# Shaping a minibinder against a DinB-like protein

Target, a DinB-like domain-containing protein from Actinomycetes: MSNDLTRRLAEQLDWHWAHQLRPRLAGLTDDEYFWEPVPDCWTVHRDGTVDFAYPPPTPEPVTTIAWRLAHLIVGVLGARTHSHFGGPPADYGTWNYALDAESALAQLDEAYAGWITGVRGLDDADLTKPCGPAEGPYAAEPMTALVLHINREMIHHGAEIALLRDLFAHTKEN

Starting binder, 65 residues: QELTTYQKLVIILFALGKAVKRVKYENPGNEEVQKIGDEILKLISEAYEKVVEEYAPEDSDFWAR

Structure prediction before any mutation:
Amino acid sequence: MSNDLTRRLAEQLDWHWAHQLRPRLAGLTDDEYFWEPVPDCWTVHRDGTVDFAYPPPTPEPVTTIAWRLAHLIVGVLGARTHSHFGGPPADYGTWNYALDAESALAQLDEAYAGWITGVRGLDDADLTKPCGPAEGPYAAEPMTALVLHINREMIHHGAEIALLRDLFAHTKEN
Amino acid sequence: QELTTYQKLVIILFALGKAVKRVKYENPGNEEVQKIGDEILKLISEAYEKVVEEYAPEDSDFWAR
């Protein structure tokens, strides 16, 4: 009984986490966390609320690092860990959004640990099963499709966050 | 375009959560407001779970969020 596919999927994400995403967040300051490179960014607000709209505005808003981290913590990792692996509830409306960078990184670390532990607990047979009703119109898709989706979201938004930090360092007096 | 049932309910729950958080923010030293607010947020979170279970299959843009 080989778990080669499960292991490779987990390794893709964990390598990116350990060598790219998480190290690029080391020392994240509150100034970086809340930086708005253009007016009217979507962000996390001091009252603990977050910007959100269906449909999103056109053109799609630029976001702060705070907002992008909140998306990873809640929508990408937290909600899915809850639904599939028994993690704590997470939803955009009630989440206790971090109001400082260090707290946000703690939330991200916890959410990531829950997700990657869950994925590592799967075997290759589990990957072929439908991901289920929590995934809405994609409920009939195999668990492999969900795991690939989460890997893509983490890599995609991790790159966006890293770019925002680089832009902060190179375009703003700090 | 016309919002799905899922999208409408998510917007309602989000707006309610936002309102509760603002009341809590405006009353940081009031322990009763904090406790009632947290109880309401818990109910909102429970309602959100039901919305996902009942209506998320209707939302073709579900994985776009």

The site consists mostly of target loops. Binder helix 1 lies along the target loop from Arg46 to Tyr54, and both binder helices meet the target stretch from Asp91 to Trp95. The end of helix 2 and the tail after it reach target Ala134 to Tyr138 and the helix carrying target His149.

All structures and changes in binding here are computed predictions that no experiment has confirmed. Each step mutates the current lead, the best design so far, beginning with the starting binder.

## Helix 1 and the loops beneath it

Step 1. How should L3F/I11V/F14G rank against the current lead in predicted binding?

Result: Far below it. The variant cannot be placed reliably on the target. In the lead, binder Leu3 and Ile11 rest against target Tyr54, while binder Phe14 spans target Val50, Phe52, Tyr92 and Gly93. Removing a ring that bridges two loops is the likeliest cause, though the three mutations are not separated.

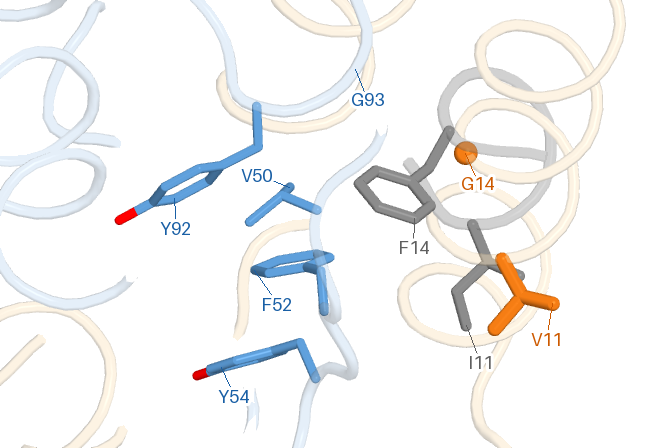
F14G and I11V near target Val50, Phe52, Tyr54 and Tyr92, with old side chains gray, new ones orange and target residues blue. In every panel, a dashed line is a polar contact in that particular model; the text counts only contacts that most of the models share.

Step 2. Does V10L/R22N cost any predicted binding?

Result: Yes, binding is expected to weaken. Binder Val10 sits against target Phe52 and Tyr54, whereas the longer leucine finds no lasting contact. Binder Asn22, short and neutral, cannot keep arginine's salt bridge to target Asp47. Farther away, binder Trp63 loses its hydrogen bond to target Glu135. Either mutation could be responsible.

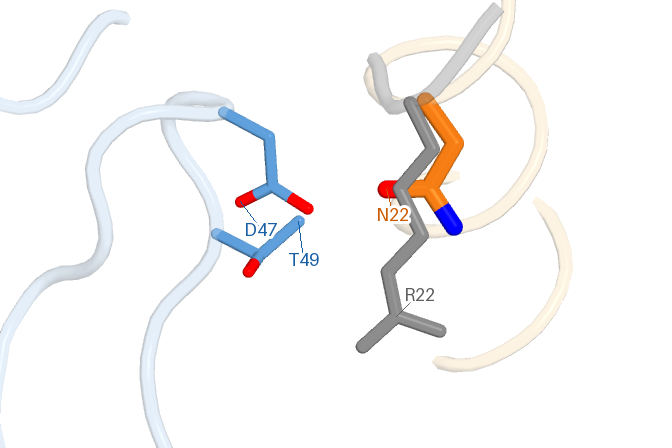
R22N beside target Asp47 and Thr49.

Step 3. Does G17H give better predicted affinity than the current lead has?

Result: No, far poorer predicted affinity. Binder Gly17, in helix 1, just grazes target Gly93, and with histidine there no dependable binding arrangement emerges. The helix probably passes too close to this loop to admit a ring.

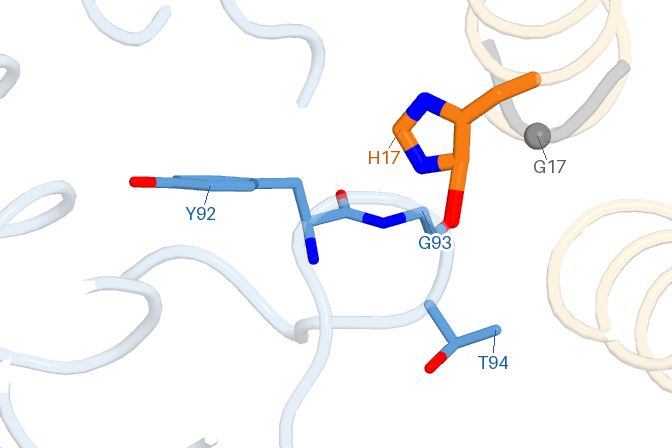
G17H beside target Tyr92, Gly93 and Thr94.

Step 4. Where does I11Y/Y25Q/W63R rank against the current lead?

Result: Below it in predicted binding. Binder Tyr11 only brushes target Tyr54, and binder Gln25 gives up most of tyrosine's contact with target Arg46 and Asp47. In the tail, binder Trp63 lies against target Glu135, Tyr138, Ala145, Leu146 and His149, of which arginine keeps only His149. Contact thins at all three positions, so none can be singled out.

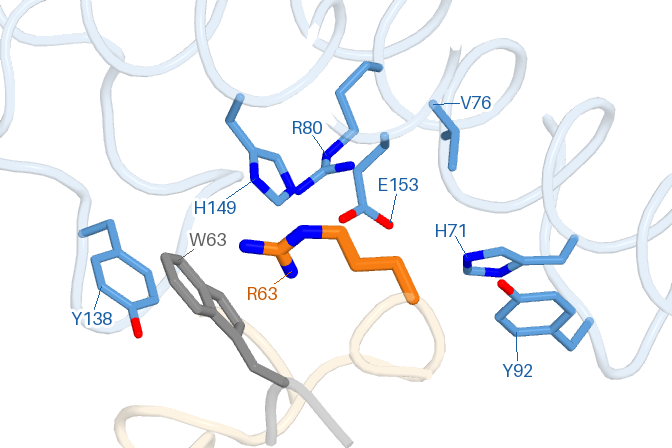
W63R, with the old binder overlaid on the new pose, near target Arg80, Tyr138, His149 and Glu153.

## The end of helix 2 and the interface edges

Step 5. Does E53L carry a cost in predicted binding?

Result: No, it gains predicted binding and becomes the current lead. Binder Glu53, in helix 2, has no stable partner, but leucine settles against target Pro133. A nonpolar side chain plausibly suits the proline ring better than a carboxylate, which prefers water.

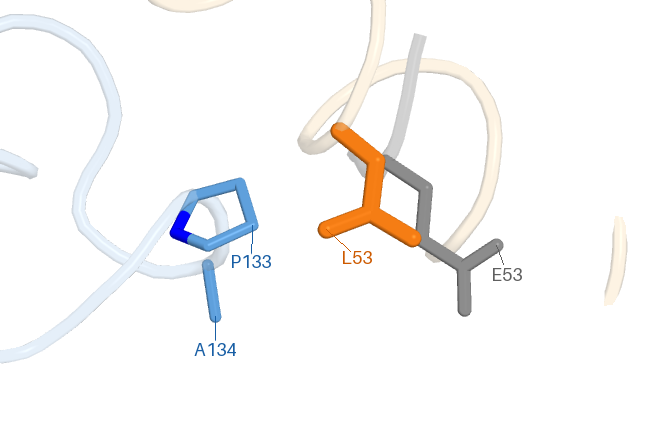
E53L beside target Pro133 and Ala134.

Step 6. Does L53E/F62M improve on the current lead's affinity?

Result: No, modelled affinity is poorer. Restoring binder Glu53 removes the contact with target Pro133. Binder Phe62 covers target Glu135 through Tyr138, while methionine shifts away to skim target Phe52 and Tyr54. Undoing step 5 could be enough to explain the decline.

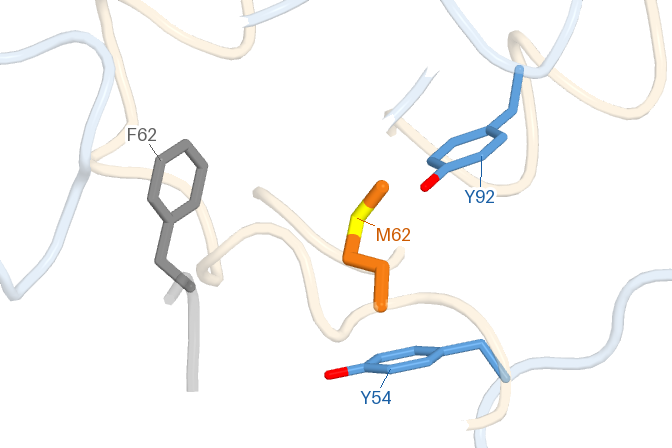
F62M, with the old binder overlaid on the new pose, near target Tyr54 and Tyr92.

Step 7. How should R22K/P57H rank against the current lead?

Result: Far above it in predicted binding, and both mutations are carried forward. Binder Lys22 forms a salt bridge to target Asp47, as arginine does. Binder His57, like proline, makes only glancing contact with target Gly136 and Pro137. These contacts do not explain so large a gain.

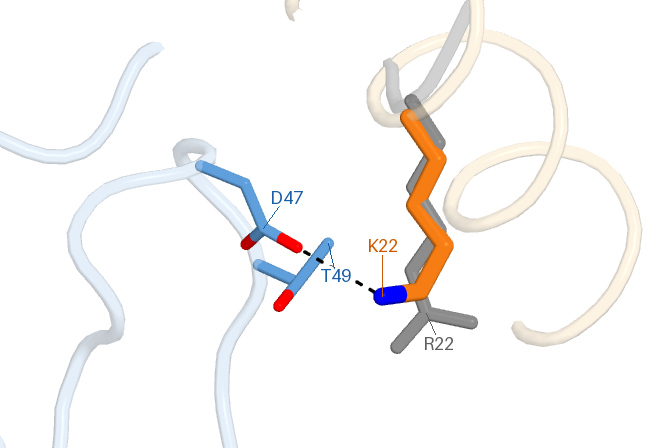
R22K beside target Asp47 and Thr49.

## The central loop and its flanks

Step 8. Does K21H/F62Y sacrifice any binding?

Result: No, predicted binding holds, but a tie leaves the current lead in place. Binder Lys21 hydrogen-bonds to the backbone of target Gly48 and Trp95, and histidine keeps only the Trp95 bond. Binder Tyr62 adds a bond to the backbone of target Ala134. The loss and gain may cancel, or both may be minor.

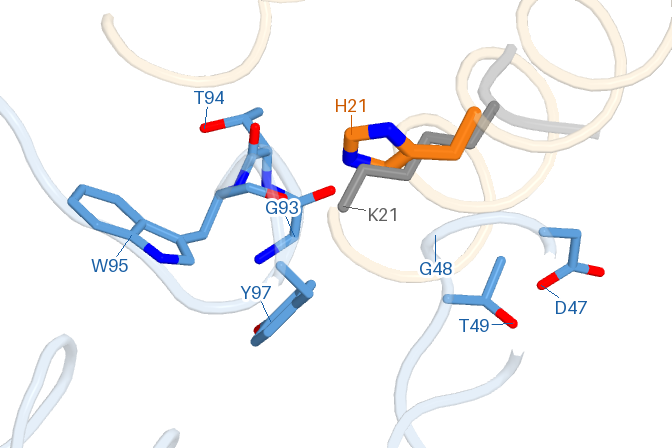
K21H among target Gly48, Thr49, Thr94 and Trp95.

Step 9. Does Y25A/E26A/Y48H give better affinity than the current lead has?

Result: No, computed affinity is about equal, and the mutations are dropped. Binder Ala25 still touches target Asp47 but loses Arg46. Binder position 26 has no lasting contact either way, and binder His48 leans on target Asp91 as tyrosine does. The ring at position 25 appears dispensable in this combination.

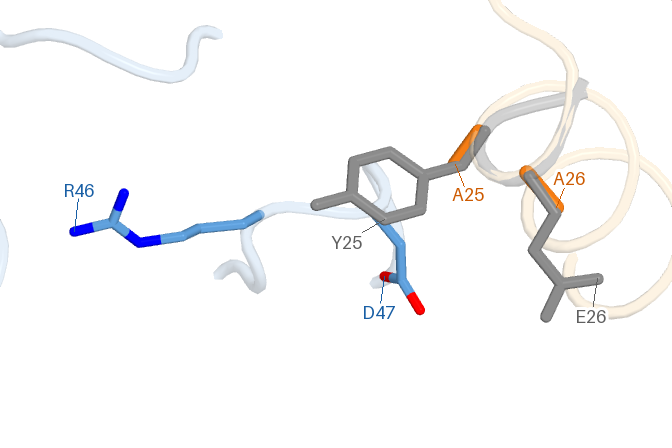
Y25A and E26A near target Arg46 and Asp47.

Step 10. Where does G17A/Y48H/S60P stand relative to the current lead?

Result: Above it in predicted binding, so all three mutations are kept. Binder Ala17 fits against target Gly93 and Thr94, and binder Lys21 gains a hydrogen bond to the backbone of that glycine. A methyl group may fill a gap too small for the histidine of step 3. Binder His48 stays against target Asp91. Binder Pro60 retains serine's backbone hydrogen bond to target Tyr138 and may stiffen the tail. The credit belongs to the set.

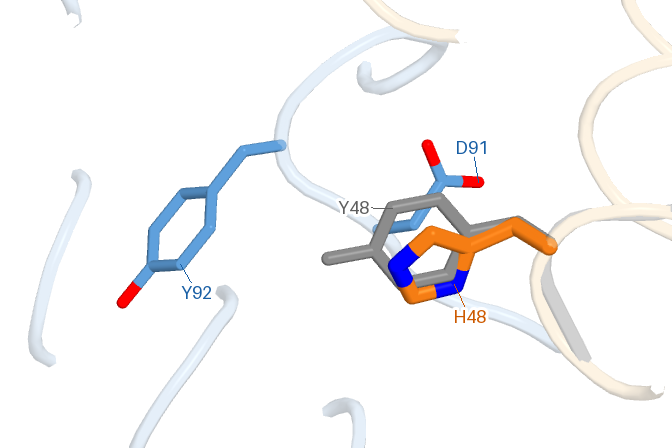
Y48H beside target Asp91 and Tyr92.

## The tail and the outer contacts

Step 11. Does W63R cost anything in binding?

Result: No, modelled binding holds, and the current lead keeps Trp63. Arginine gives up target Ala145 and Leu146, keeps Tyr138 and His149, and forms a salt bridge with target Glu135. That pairing may offset the lost nonpolar contact, the nearby positive charge of target Arg80 and the loss of binder Pro60's hydrogen bond. This suggests that W63R alone does not explain step 4, although the lead has since changed.

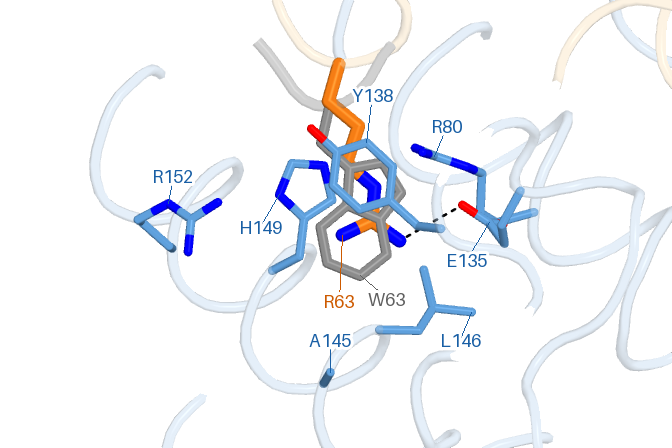
W63R among target Arg80, Glu135, Tyr138 and His149.

Step 12. Does I11R/K18S/A56S raise affinity above the current lead's?

Result: No, predicted affinity is about the same, and the lead stands. Binder Arg11 and Ser56 add hydrogen bonds to the backbone of target Tyr54 and Gly136, respectively. However, binder Ser18 scarcely reaches target Thr49, where lysine rests, and binder Lys22 loses its salt bridge. New hydrogen bonds often yield little because they replace bonds to water.

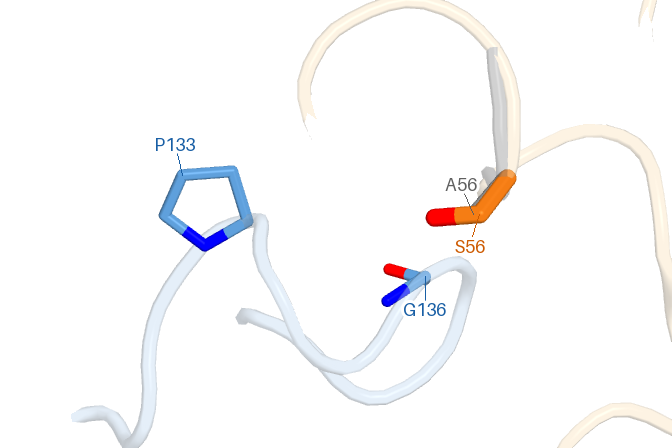
A56S near target Pro133 and Gly136.

Step 13. How should L3A/L53V rank against the current lead?

Result: Level with it in predicted binding, so neither mutation is kept. Binder Ala3 lets go of target Tyr54, which binder Tyr6 now contacts, perhaps in compensation. Binder Val53 loses target Ala134 but holds Pro133, consistent with nonpolar contact at that proline being what matters.

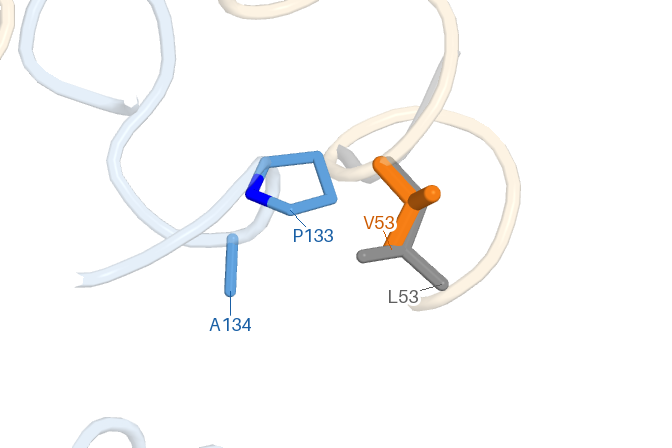
L53V beside target Pro133 and Ala134.

Step 14. Is any binding lost with H57F?

Result: No, binding is expected to hold, and the lead is unchanged. Either ring at binder position 57 only skims target Gly136 and Pro137, so histidine's polar atoms appear unnecessary here.

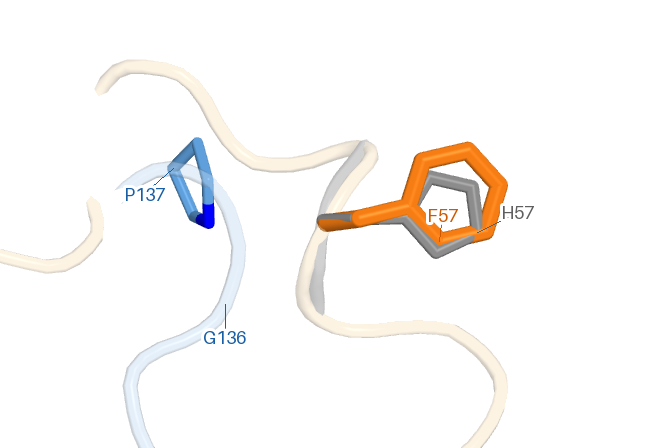
H57F near target Gly136 and Pro137.

## The loops around target Thr94 and Ala134

Step 15. Does A17I/V52M give better affinity than the current lead has?

Result: No, predicted affinity is far poorer. Binder Ile17 touches target Gly93 but loses Thr94, as do binder Ile44 and Ser45, and binder Phe14 parts from target Val50. Binder Met52 has only a faint version of valine's contact with target Ala134. As with histidine in step 3, bulk at position 17 probably prevents a close fit, though V52M may contribute.

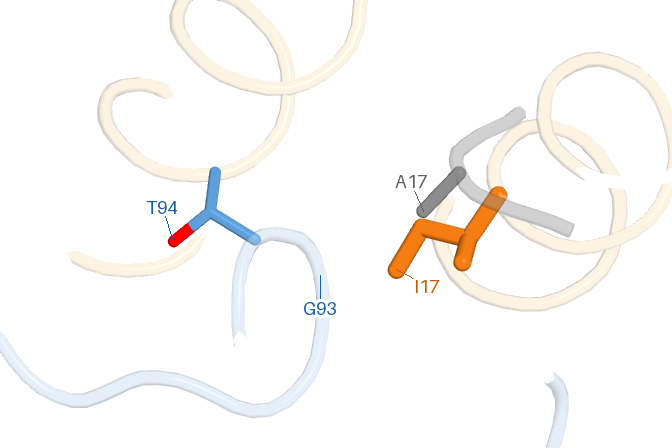
A17I beside target Gly93 and Thr94.

Step 16. Where does S45T/L53E/F62Q rank against the current lead?

Result: Below it in computed binding. The hydrogen bond from binder position 45 moves from target Asp91 to Thr94. Binder Gln62 bonds to the backbone of target Ala134 but leaves Pro137, and binder Glu53 abandons target Pro133 and Ala134. Steps 5 and 6 make L53E the main suspect, without clearing the others.

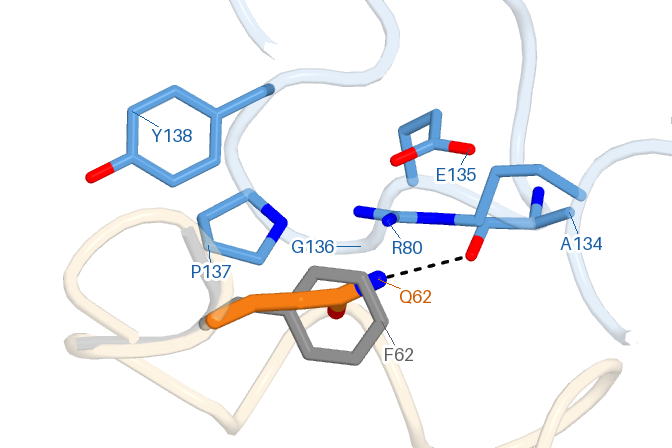
F62Q near target Ala134, Glu135, Pro137 and Tyr138.

Step 17. Does K22R/F62M cost any binding?

Result: No, predicted binding holds, and the lead stays. Binder Arg22 keeps the salt bridge to target Asp47, and binder Met62 lies against target Glu135 and Pro137 as phenylalanine does. This further implicates L53E in step 6, and cautions against crediting lysine alone for step 7.

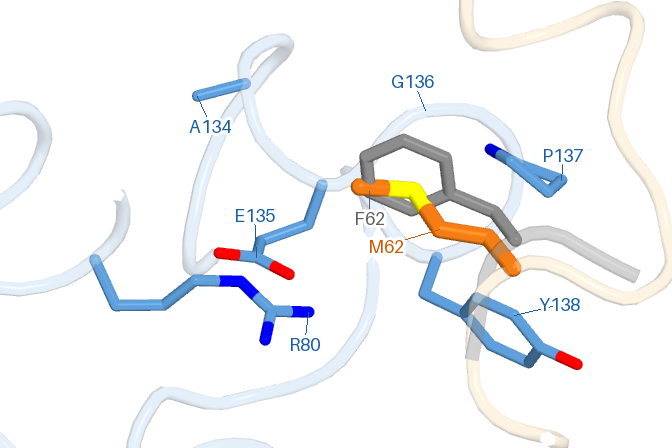
F62M near target Glu135, Pro137 and Tyr138.

## The whole interface

The best design comes from step 10. It carries G17A/R22K/Y48H/E53L/P57H/S60P and is predicted to bind far better than the start, with a confidently modelled interface.

Final binder: QELTTYQKLVIILFALAKAVKKVKYENPGNEEVQKIGDEILKLISEAHEKVVLEYAHEDPDFWAR

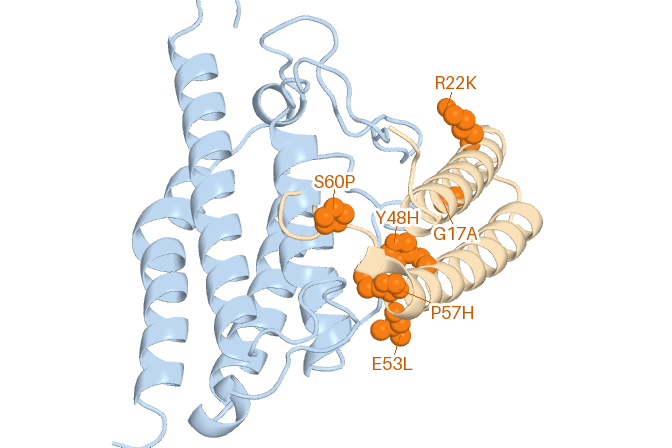
The final complex, with the target pale blue, the binder pale orange and side chains that differ from the start as orange spheres.

The predictions favor a helix 1 that lies close against target Gly93 and Thr94, with a very small residue at binder position 17, alanine in the best design. They also favor keeping binder Phe14 between the two target loops, compact Val10 by target Phe52 and Tyr54, and lysine or arginine at binder position 22 opposite target Asp47, although these three preferences rest on combined mutations. On helix 2, the clearest preference is a nonpolar residue at position 53, leucine or valine, against target Pro133.

The binder's tail and edges look more tolerant: position 62 accepts phenylalanine, tyrosine or methionine, 63 accepts tryptophan or arginine, and 57 accepts histidine or phenylalanine. The predictions argue against bulk at binder position 17 and glutamate at 53 and, less directly, against stripping the ring from 14 or the charge from 22.